Fitting a nanobody to a zinc ribbon protein

A surface that mixes helices, a short strand and charged loops poses several chemical problems at once. Its nonpolar side chains need partners of a matching shape, its exposed backbone needs hydrogen bonds, and any polar group pulled away from water needs something in return. The site in this run, on a C4-type zinc ribbon domain-containing protein from Prosthecobacter sp., was such a surface, and the binder was a nanobody of 120 residues. All the structures were computed, and every effect on binding was inferred from those models and not measured.

Target sequence: MKQIANLIEDLGQLNELDTTKRRLEAKSSEFKRLTLEATGVRERLPTAILHHYDLRISRGKRGAAKMSNGTCGGCHLSLPSGQLSELRRDDESLQVCGNCSIFLLPEDPKPQEAPPPAAAEPATKPPRKRKVKAVT

Starting nanobody: QVQLQESGGGLVQAGGSLRLSCAASGSFVVLFYMGWYRQAPGKEREFVAGIDLNGSANYADSVKGRFTISRDNDTVYLQMNSLKPEDTAVYYCAASPDFSTDSAEDMRYWGQGTQVTVSS

Here is the predicted structure of the unmutated complex.
Amino acid sequence: MKQIANLIEDLGQLNELDTTKRRLEAKSSEFKRLTLEATGVRERLPTAILHHYDLRISRGKRGAAKMSNGTCGGCHLSLPSGQLSELRRDDESLQVCGNCSIFLLPEDPKPQEAPPPAAAEPATKPPRKRKVKAVT
Amino acid sequence: QVQLQESGGGLVQAGGSLRLSCAASGSFVVLFYMGWYRQAPGKEREFVAGIDLNGSANYADSVKGRFTISRDNDTVYLQMNSLKPEDTAVYYCAASPDFSTDSAEDMRYWGQGTQVTVSS
Repeated sequence: MKQIANLIEDLGQLNELDTTKRRLEAKSSEFKRLTLEATGVRERLPTAILHHYDLRISRGKRGAAKMSNGTCGGCHLSLPSGQLSELRRDDESLQVCGNCSIFLLPEDPKPQEAPPPAAAEPATKPPRKRKVKAVT
Repeated sequence: QVQLQESGGGLVQAGGSLRLSCAASGSFVVLFYMGWYRQAPGKEREFVAGIDLNGSANYADSVKGRFTISRDNDTVYLQMNSLKPEDTAVYYCAASPDFSTDSAEDMRYWGQGTQVTVSS
């Protein structure tokens, strides 16, 4: 049995692949490669989810969208207040937007740059050796 | 909040048929699994049938071959044929926002139940 978190991640991956493919020529090798990758992701998703996703795509829309500050990334309207309250109480479920029915994906964490050098010390720092004073 | 409403219960003679329906409302949560449980007086609640989003169904041994579960979006149906007096119970609709394996503890949402009575 597939956990809901894995399903949401796979749906997000499919959405990213399909978004990228929109910018590519259908005959290009990259389009074909992304199509093959998307096929693999689709095999992990329930048919009913794919049906709803694909129906939106066929109408020239996206199949899924991220939320941002209580706003649907697909229709750009504020989510209904009851839906927002429910989402705040339960972040382990998949929901559709109450306004446009697009699948709602969680907001991405902000992109993180590589940690500052303090968190990732230089790889070649020599071992510390104390100078031995010549004491007699 | 998801609300589940059962309908179609009633009184029927042994050997008869009955069709239960359950509709979900009140939320935009995707319900990955829906099913039916039943409870007779003085007994524990027991699994009857369940169905996932793909239409894959599973059944308790006691009803296999006699009951058929089906699903249309967030409405689930239970066609009960060849009913026996031991099928008499309150039937509860249940649903889960995550994948389930027919365990009651995995069901997050429950209906109020509908009485099915099979007379001899």

Residues are numbered sequentially along each chain, without an antibody numbering scheme. In the starting model, the binder's CDR1 loop lay along a target strand, with F28 and V30 forming backbone hydrogen bonds to the target's V96 and L94. CDR2 met the target around P46 to I49, and CDR3 reached its N-terminal residues. A script made each trial's substitutions on the parent sequence, meaning the best design up to that point.

Trial 1 made N54L in CDR2, and the variant was predicted to bind more weakly. The asparagine had rested on the target's P46 and hydrogen-bonded to the backbone of T47. Leucine, which has no polar group to offer, touched the target's T47 and A48 instead. In CDR3, the binder's D98 also lost its hold on the target's I4, so the cost may have been spread across the interface.

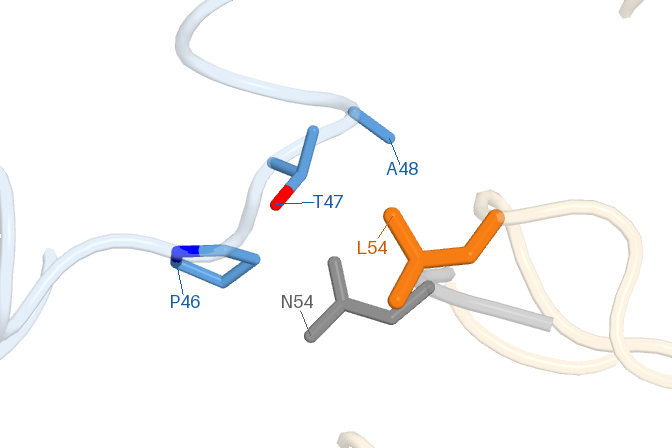
N54L beside the target's P46, T47 and A48, with the old side chain in gray, the new one in orange and target residues in blue. Here and below, any dashes link polar atoms that lie close in one sampled model; the text counts only contacts that most of the models share.

In trial 2, the neighboring substitution L53I scored above the parent sequence. Leucine had contacted the target's A48 and I49, whereas isoleucine kept only A48. The nanobody shifted, however, and its N54 gained a hydrogen bond to the backbone of the target's A48. Isoleucine branches closer to the main chain than leucine does, and that shape may have seated the loop better. L53I was carried forward.

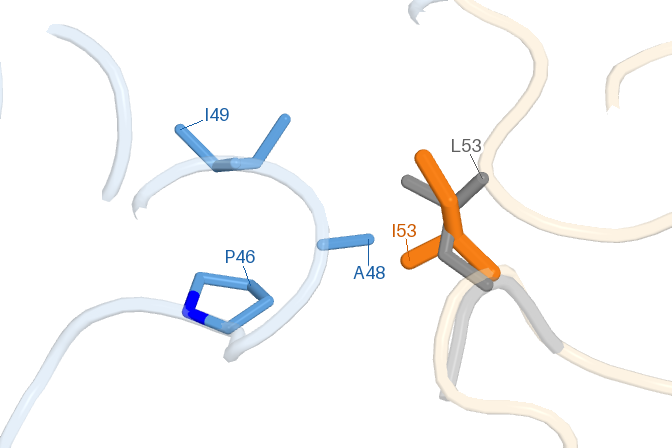
L53I near the target's P46, A48 and I49, with the old binder laid onto the new pose.

Trial 3 introduced S27Y in CDR1 and ranked far worse. Serine had hydrogen-bonded to the target's E86, but tyrosine found no lasting partner. The binder moved, losing the contact between its F28 and the target's V96, along with D98's hydrogen bond to the target's I4. The large ring probably disturbed how the loop approached the strand.

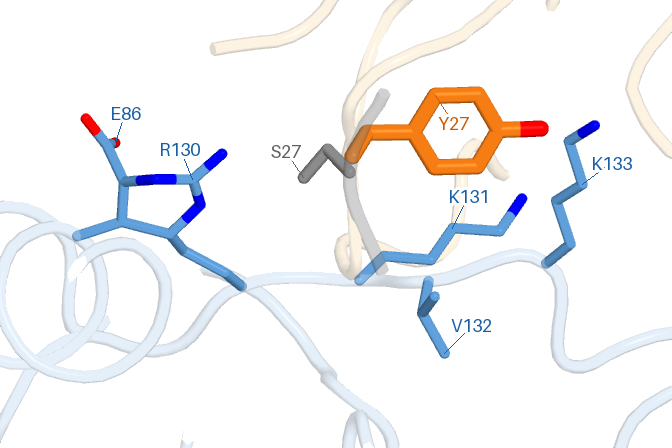
S27Y with the target's E86 and residues R130 to K133.

F28T, in trial 4, was expected to give a weaker binder. Phenylalanine had lain against the target's Q83, V96 and G98. Threonine kept the backbone bond to V96 and added hydrogen bonds to the target's Q83 and Q95, but no longer reached G98. The pose changed, and the binder's S27, N54 and D98 each lost a hydrogen bond. The new polar contacts apparently did not repay the loss of a broad nonpolar face.

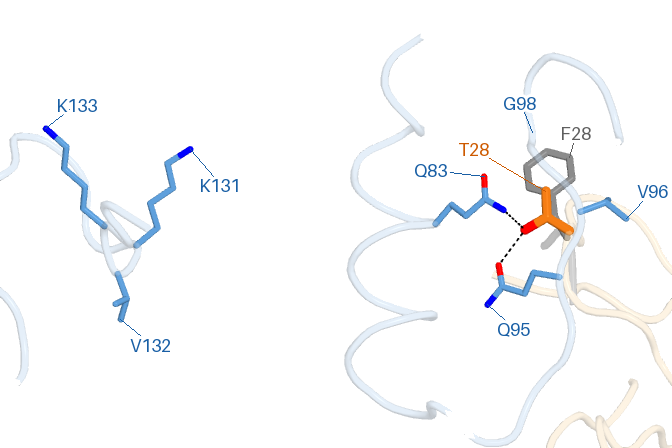
F28T among the target's Q83, Q95, V96 and G98.

Trial 5 combined I53L with D98L and was predicted to be strongly damaging. The restored leucine at 53 again touched the target's A48 and I49. In CDR3, aspartate had both contacted the target's I4 and hydrogen-bonded to its backbone, while leucine only grazed it. The binder shifted, and its F28 left the target's V96. Leucine at 53 had already ranked below isoleucine, but the larger drop here suggested that losing the aspartate added to the cost.

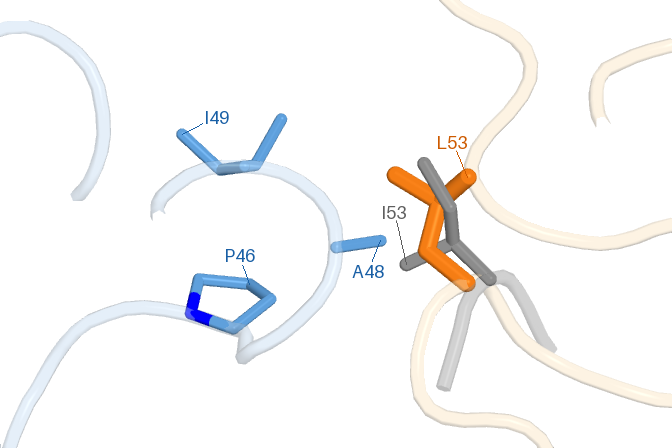
I53L beside the target's P46, A48 and I49.

Trial 6 tested F99V in CDR3, which was predicted to be tolerated, ranking about level with the parent sequence. The ring had touched the target's Q3, L7 and P46, and valine reached only Q3. The binder's N54 also came away from the target's P46. These contacts seemed to contribute little in that pose, but with no gain, phenylalanine stayed.

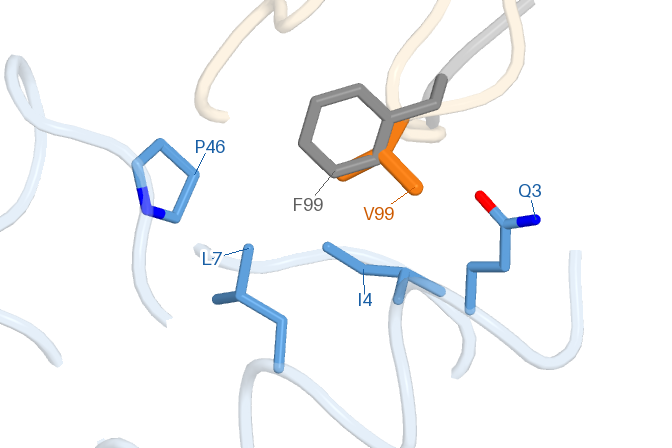
F99V near the target's Q3, I4, L7 and P46.

With I53F, trial 7 scored far below the parent sequence. Isoleucine had sat against the target's A48, but the phenylalanine variant could not be placed on the target with confidence, so it had no reliable contacts to compare. An aromatic ring may simply have been too bulky for this spot beside the helix.

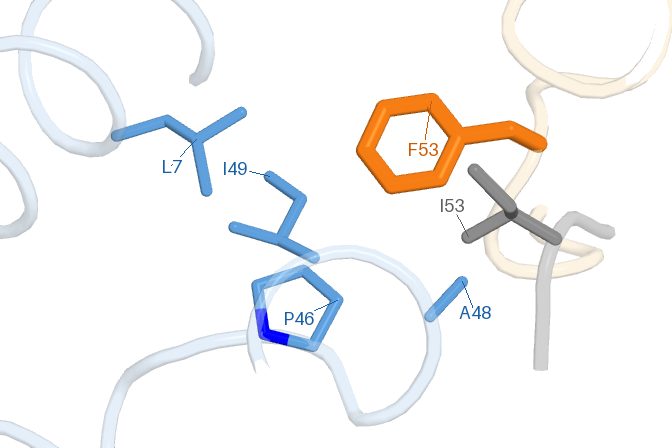
I53F with the target's L7, P46, A48 and I49.

Trial 8 made F32I in CDR1, and this variant was predicted to bind more tightly. Phenylalanine had reached the target's I4, L7, I49 and L94, while isoleucine touched only I4. As the nanobody resettled, its I53 gained the target's I49 and its P97 met the target's S93. Other contacts went, including the hydrogen bonds from the binder's S27 to E86 and from its N54 to T47. The contacts alone did not explain the gain, though a smaller side chain may have let neighboring loops fit better. F32I joined the parent sequence.

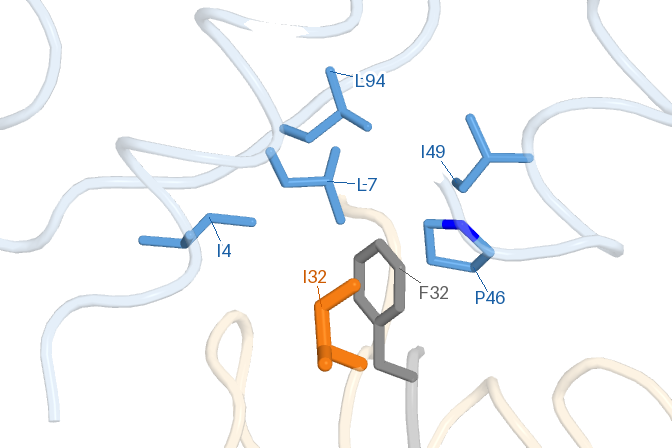
F32I among the target's I4, L7, P46, I49 and L94.

V30W, in trial 9, ranked about the same as the parent sequence. Valine had leaned on the target's L94 and shared a backbone hydrogen bond with it. Tryptophan preserved both interactions and spread onto the target's A48, I49, H52, V96 and F103. There was evidently room for a large nonpolar group, yet filling it brought no predicted benefit, and valine was retained.

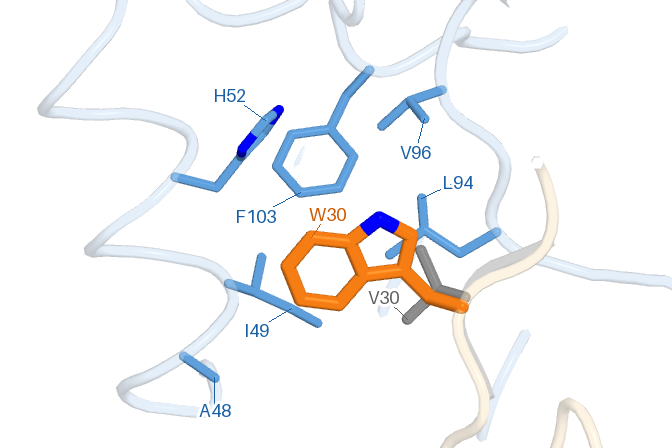
V30W with the target's A48, I49, H52, L94, V96 and F103.

In trial 10, F99Y left predicted binding essentially unchanged. Tyrosine touched the target's Q3 and L7, just as phenylalanine did in the parent sequence. Its added hydroxyl found no hydrogen-bond partner on the target, and the substitution was not kept.

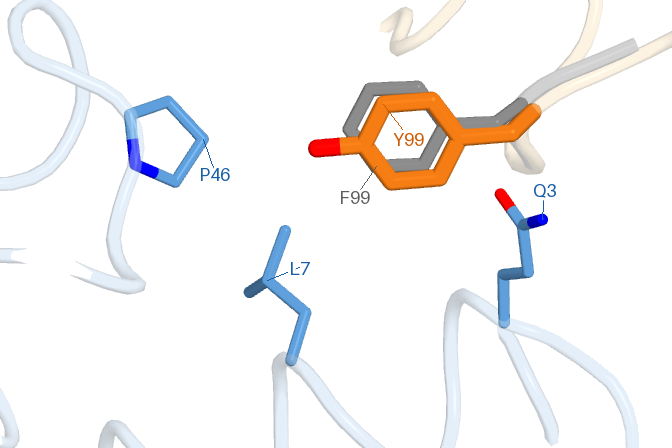
F99Y beside the target's Q3, L7 and P46.

Trial 11 paired V30L with I32L and was expected to be a much weaker binder. Leucine at 30 kept its interactions with the target's L94 and added I49, and leucine at 32 touched the target's L7 as well as I4. The pose moved, and the binder's I53 lost the target's I49. The leucines may have crowded the patch and displaced CDR2, but neither was tested alone, so the blame could not be divided.

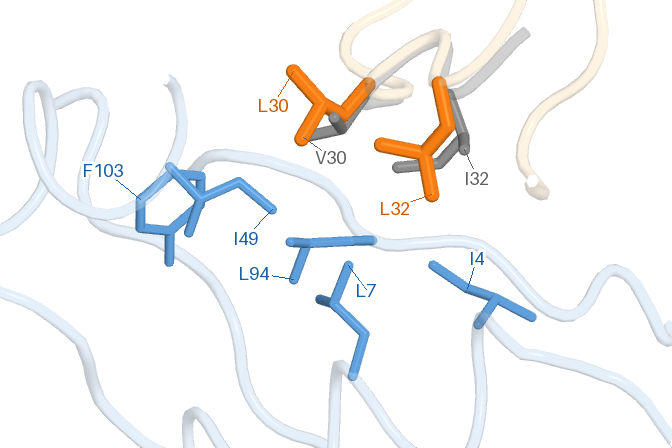
V30L and I32L among the target's I4, L7, I49, L94 and F103.

Trial 12, V30T, ranked far worse. Valine had held the target's L94 through both side chain and backbone, whereas the threonine variant yielded no trustworthy placement. Threonine is nearly the same shape as valine, with a hydroxyl replacing a methyl. Since the much larger tryptophan had been tolerated, the likely problem was a polar group in nonpolar surroundings.

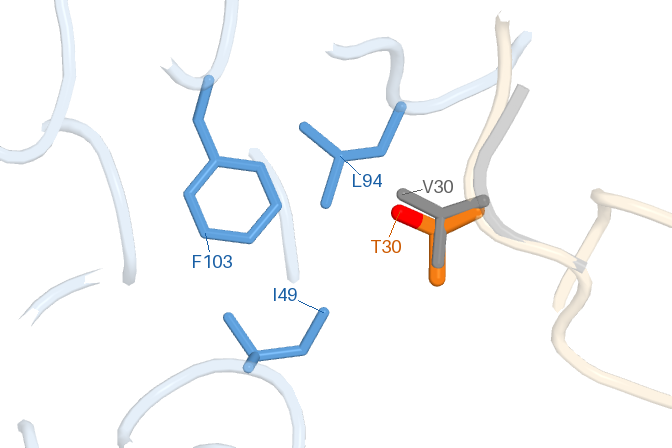
V30T near the target's I49, L94 and F103, with the variant laid onto the earlier design's pose.

F28S, in trial 13, scored below the parent sequence. Serine kept the backbone hydrogen bond to the target's V96 and touched that residue, but gave up the ring's contacts with Q83 and G98. The binder's F99 picked up the target's K2 and I4 without making up the difference. As with threonine, a small polar residue seemed a poor replacement for the ring.

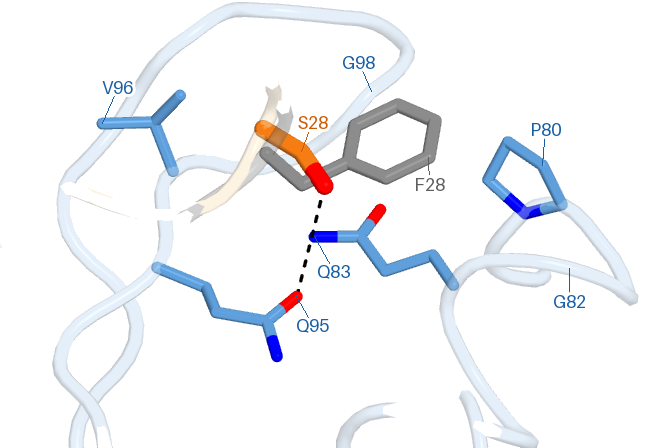
F28S with the target's P80, Q83, Q95, V96 and G98.

Trial 14 brought N54D and S56D into CDR2, and the pair was predicted to be advantageous. Asparagine at 54 had been touching the target's P46, and serine at 56 had no consistent partner. Both aspartates formed salt bridges with the target's K2, and D54 still touched P46. The binder's existing D52 also paired with that lysine, while its F99 gained the target's K2 and I4. An acidic cluster around a positive side chain was a plausible source of the gain, though neither substitution could be credited alone. Both were carried forward.

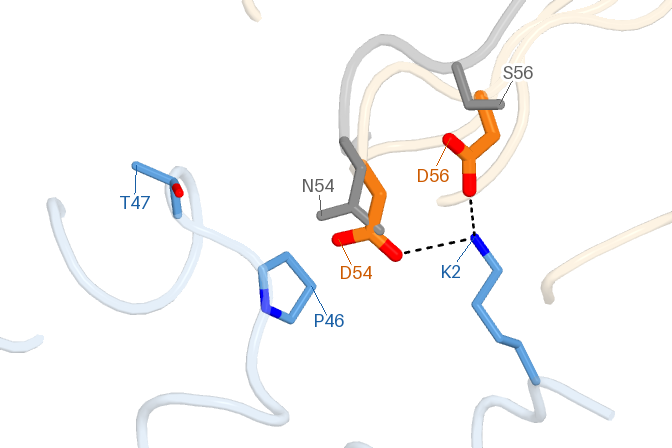
N54D and S56D near the target's K2, P46 and T47.

In trial 15, F99R was predicted to bind more weakly. Phenylalanine had covered the target's K2, Q3, I4 and L7, but arginine touched only Q3. The binder shifted and gained some CDR1 contacts, while its D52 and D54 lost their salt bridges to the target's K2. Because valine and tyrosine had been tolerated in earlier backgrounds, the likelier cause was a positive charge disturbing the cluster around that lysine, although the ring may also have mattered more by then. Phenylalanine remained.

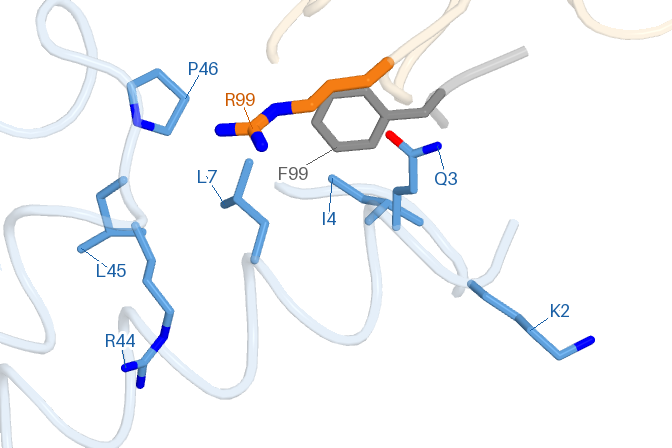
F99R with the target's K2, Q3, I4, L7 and P46.

The best design overall came from trial 14 and carried F32I, L53I, N54D and S56D. It ranked far better than the starting nanobody, and its interface was predicted with confidence.

Final nanobody: QVQLQESGGGLVQAGGSLRLSCAASGSFVVLIYMGWYRQAPGKEREFVAGIDIDGDANYADSVKGRFTISRDNDTVYLQMNSLKPEDTAVYYCAASPDFSTDSAEDMRYWGQGTQVTVSS

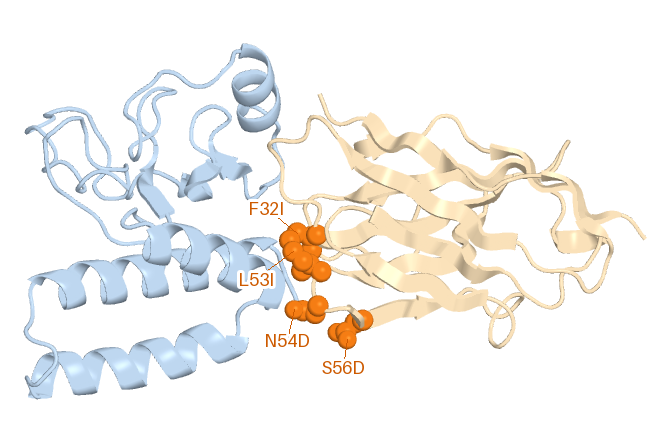
The final complex, with the target in pale blue, the binder in pale orange and the side chains that differ from the start as orange spheres.

For this target, the predictions favored a CDR1 whose backbone paired with the target's L94 and V96, with an aromatic ring at binder position 28 and a nonpolar residue at 30, where valine was enough. They favored isoleucine at 32 and 53, facing the target's I4 and the patch around A48 and I49. Aspartates at binder positions 52, 54 and 56 surrounded the target's K2, D98 held the backbone of its I4, and position 99 accepted uncharged side chains of different sizes. The binder's R108 and Y109 also met the target's E86 in the final model, but were never varied.

The predictions argued against bulky rings at binder positions 27 and 53, small polar residues at 28 and 30, leucine at 54, paired leucines at 30 and 32, and a positive charge at 99. They also gave no reward for extra contact as such: the side chains they favored at 32 and 53 initially touched less of the target than the ones they replaced.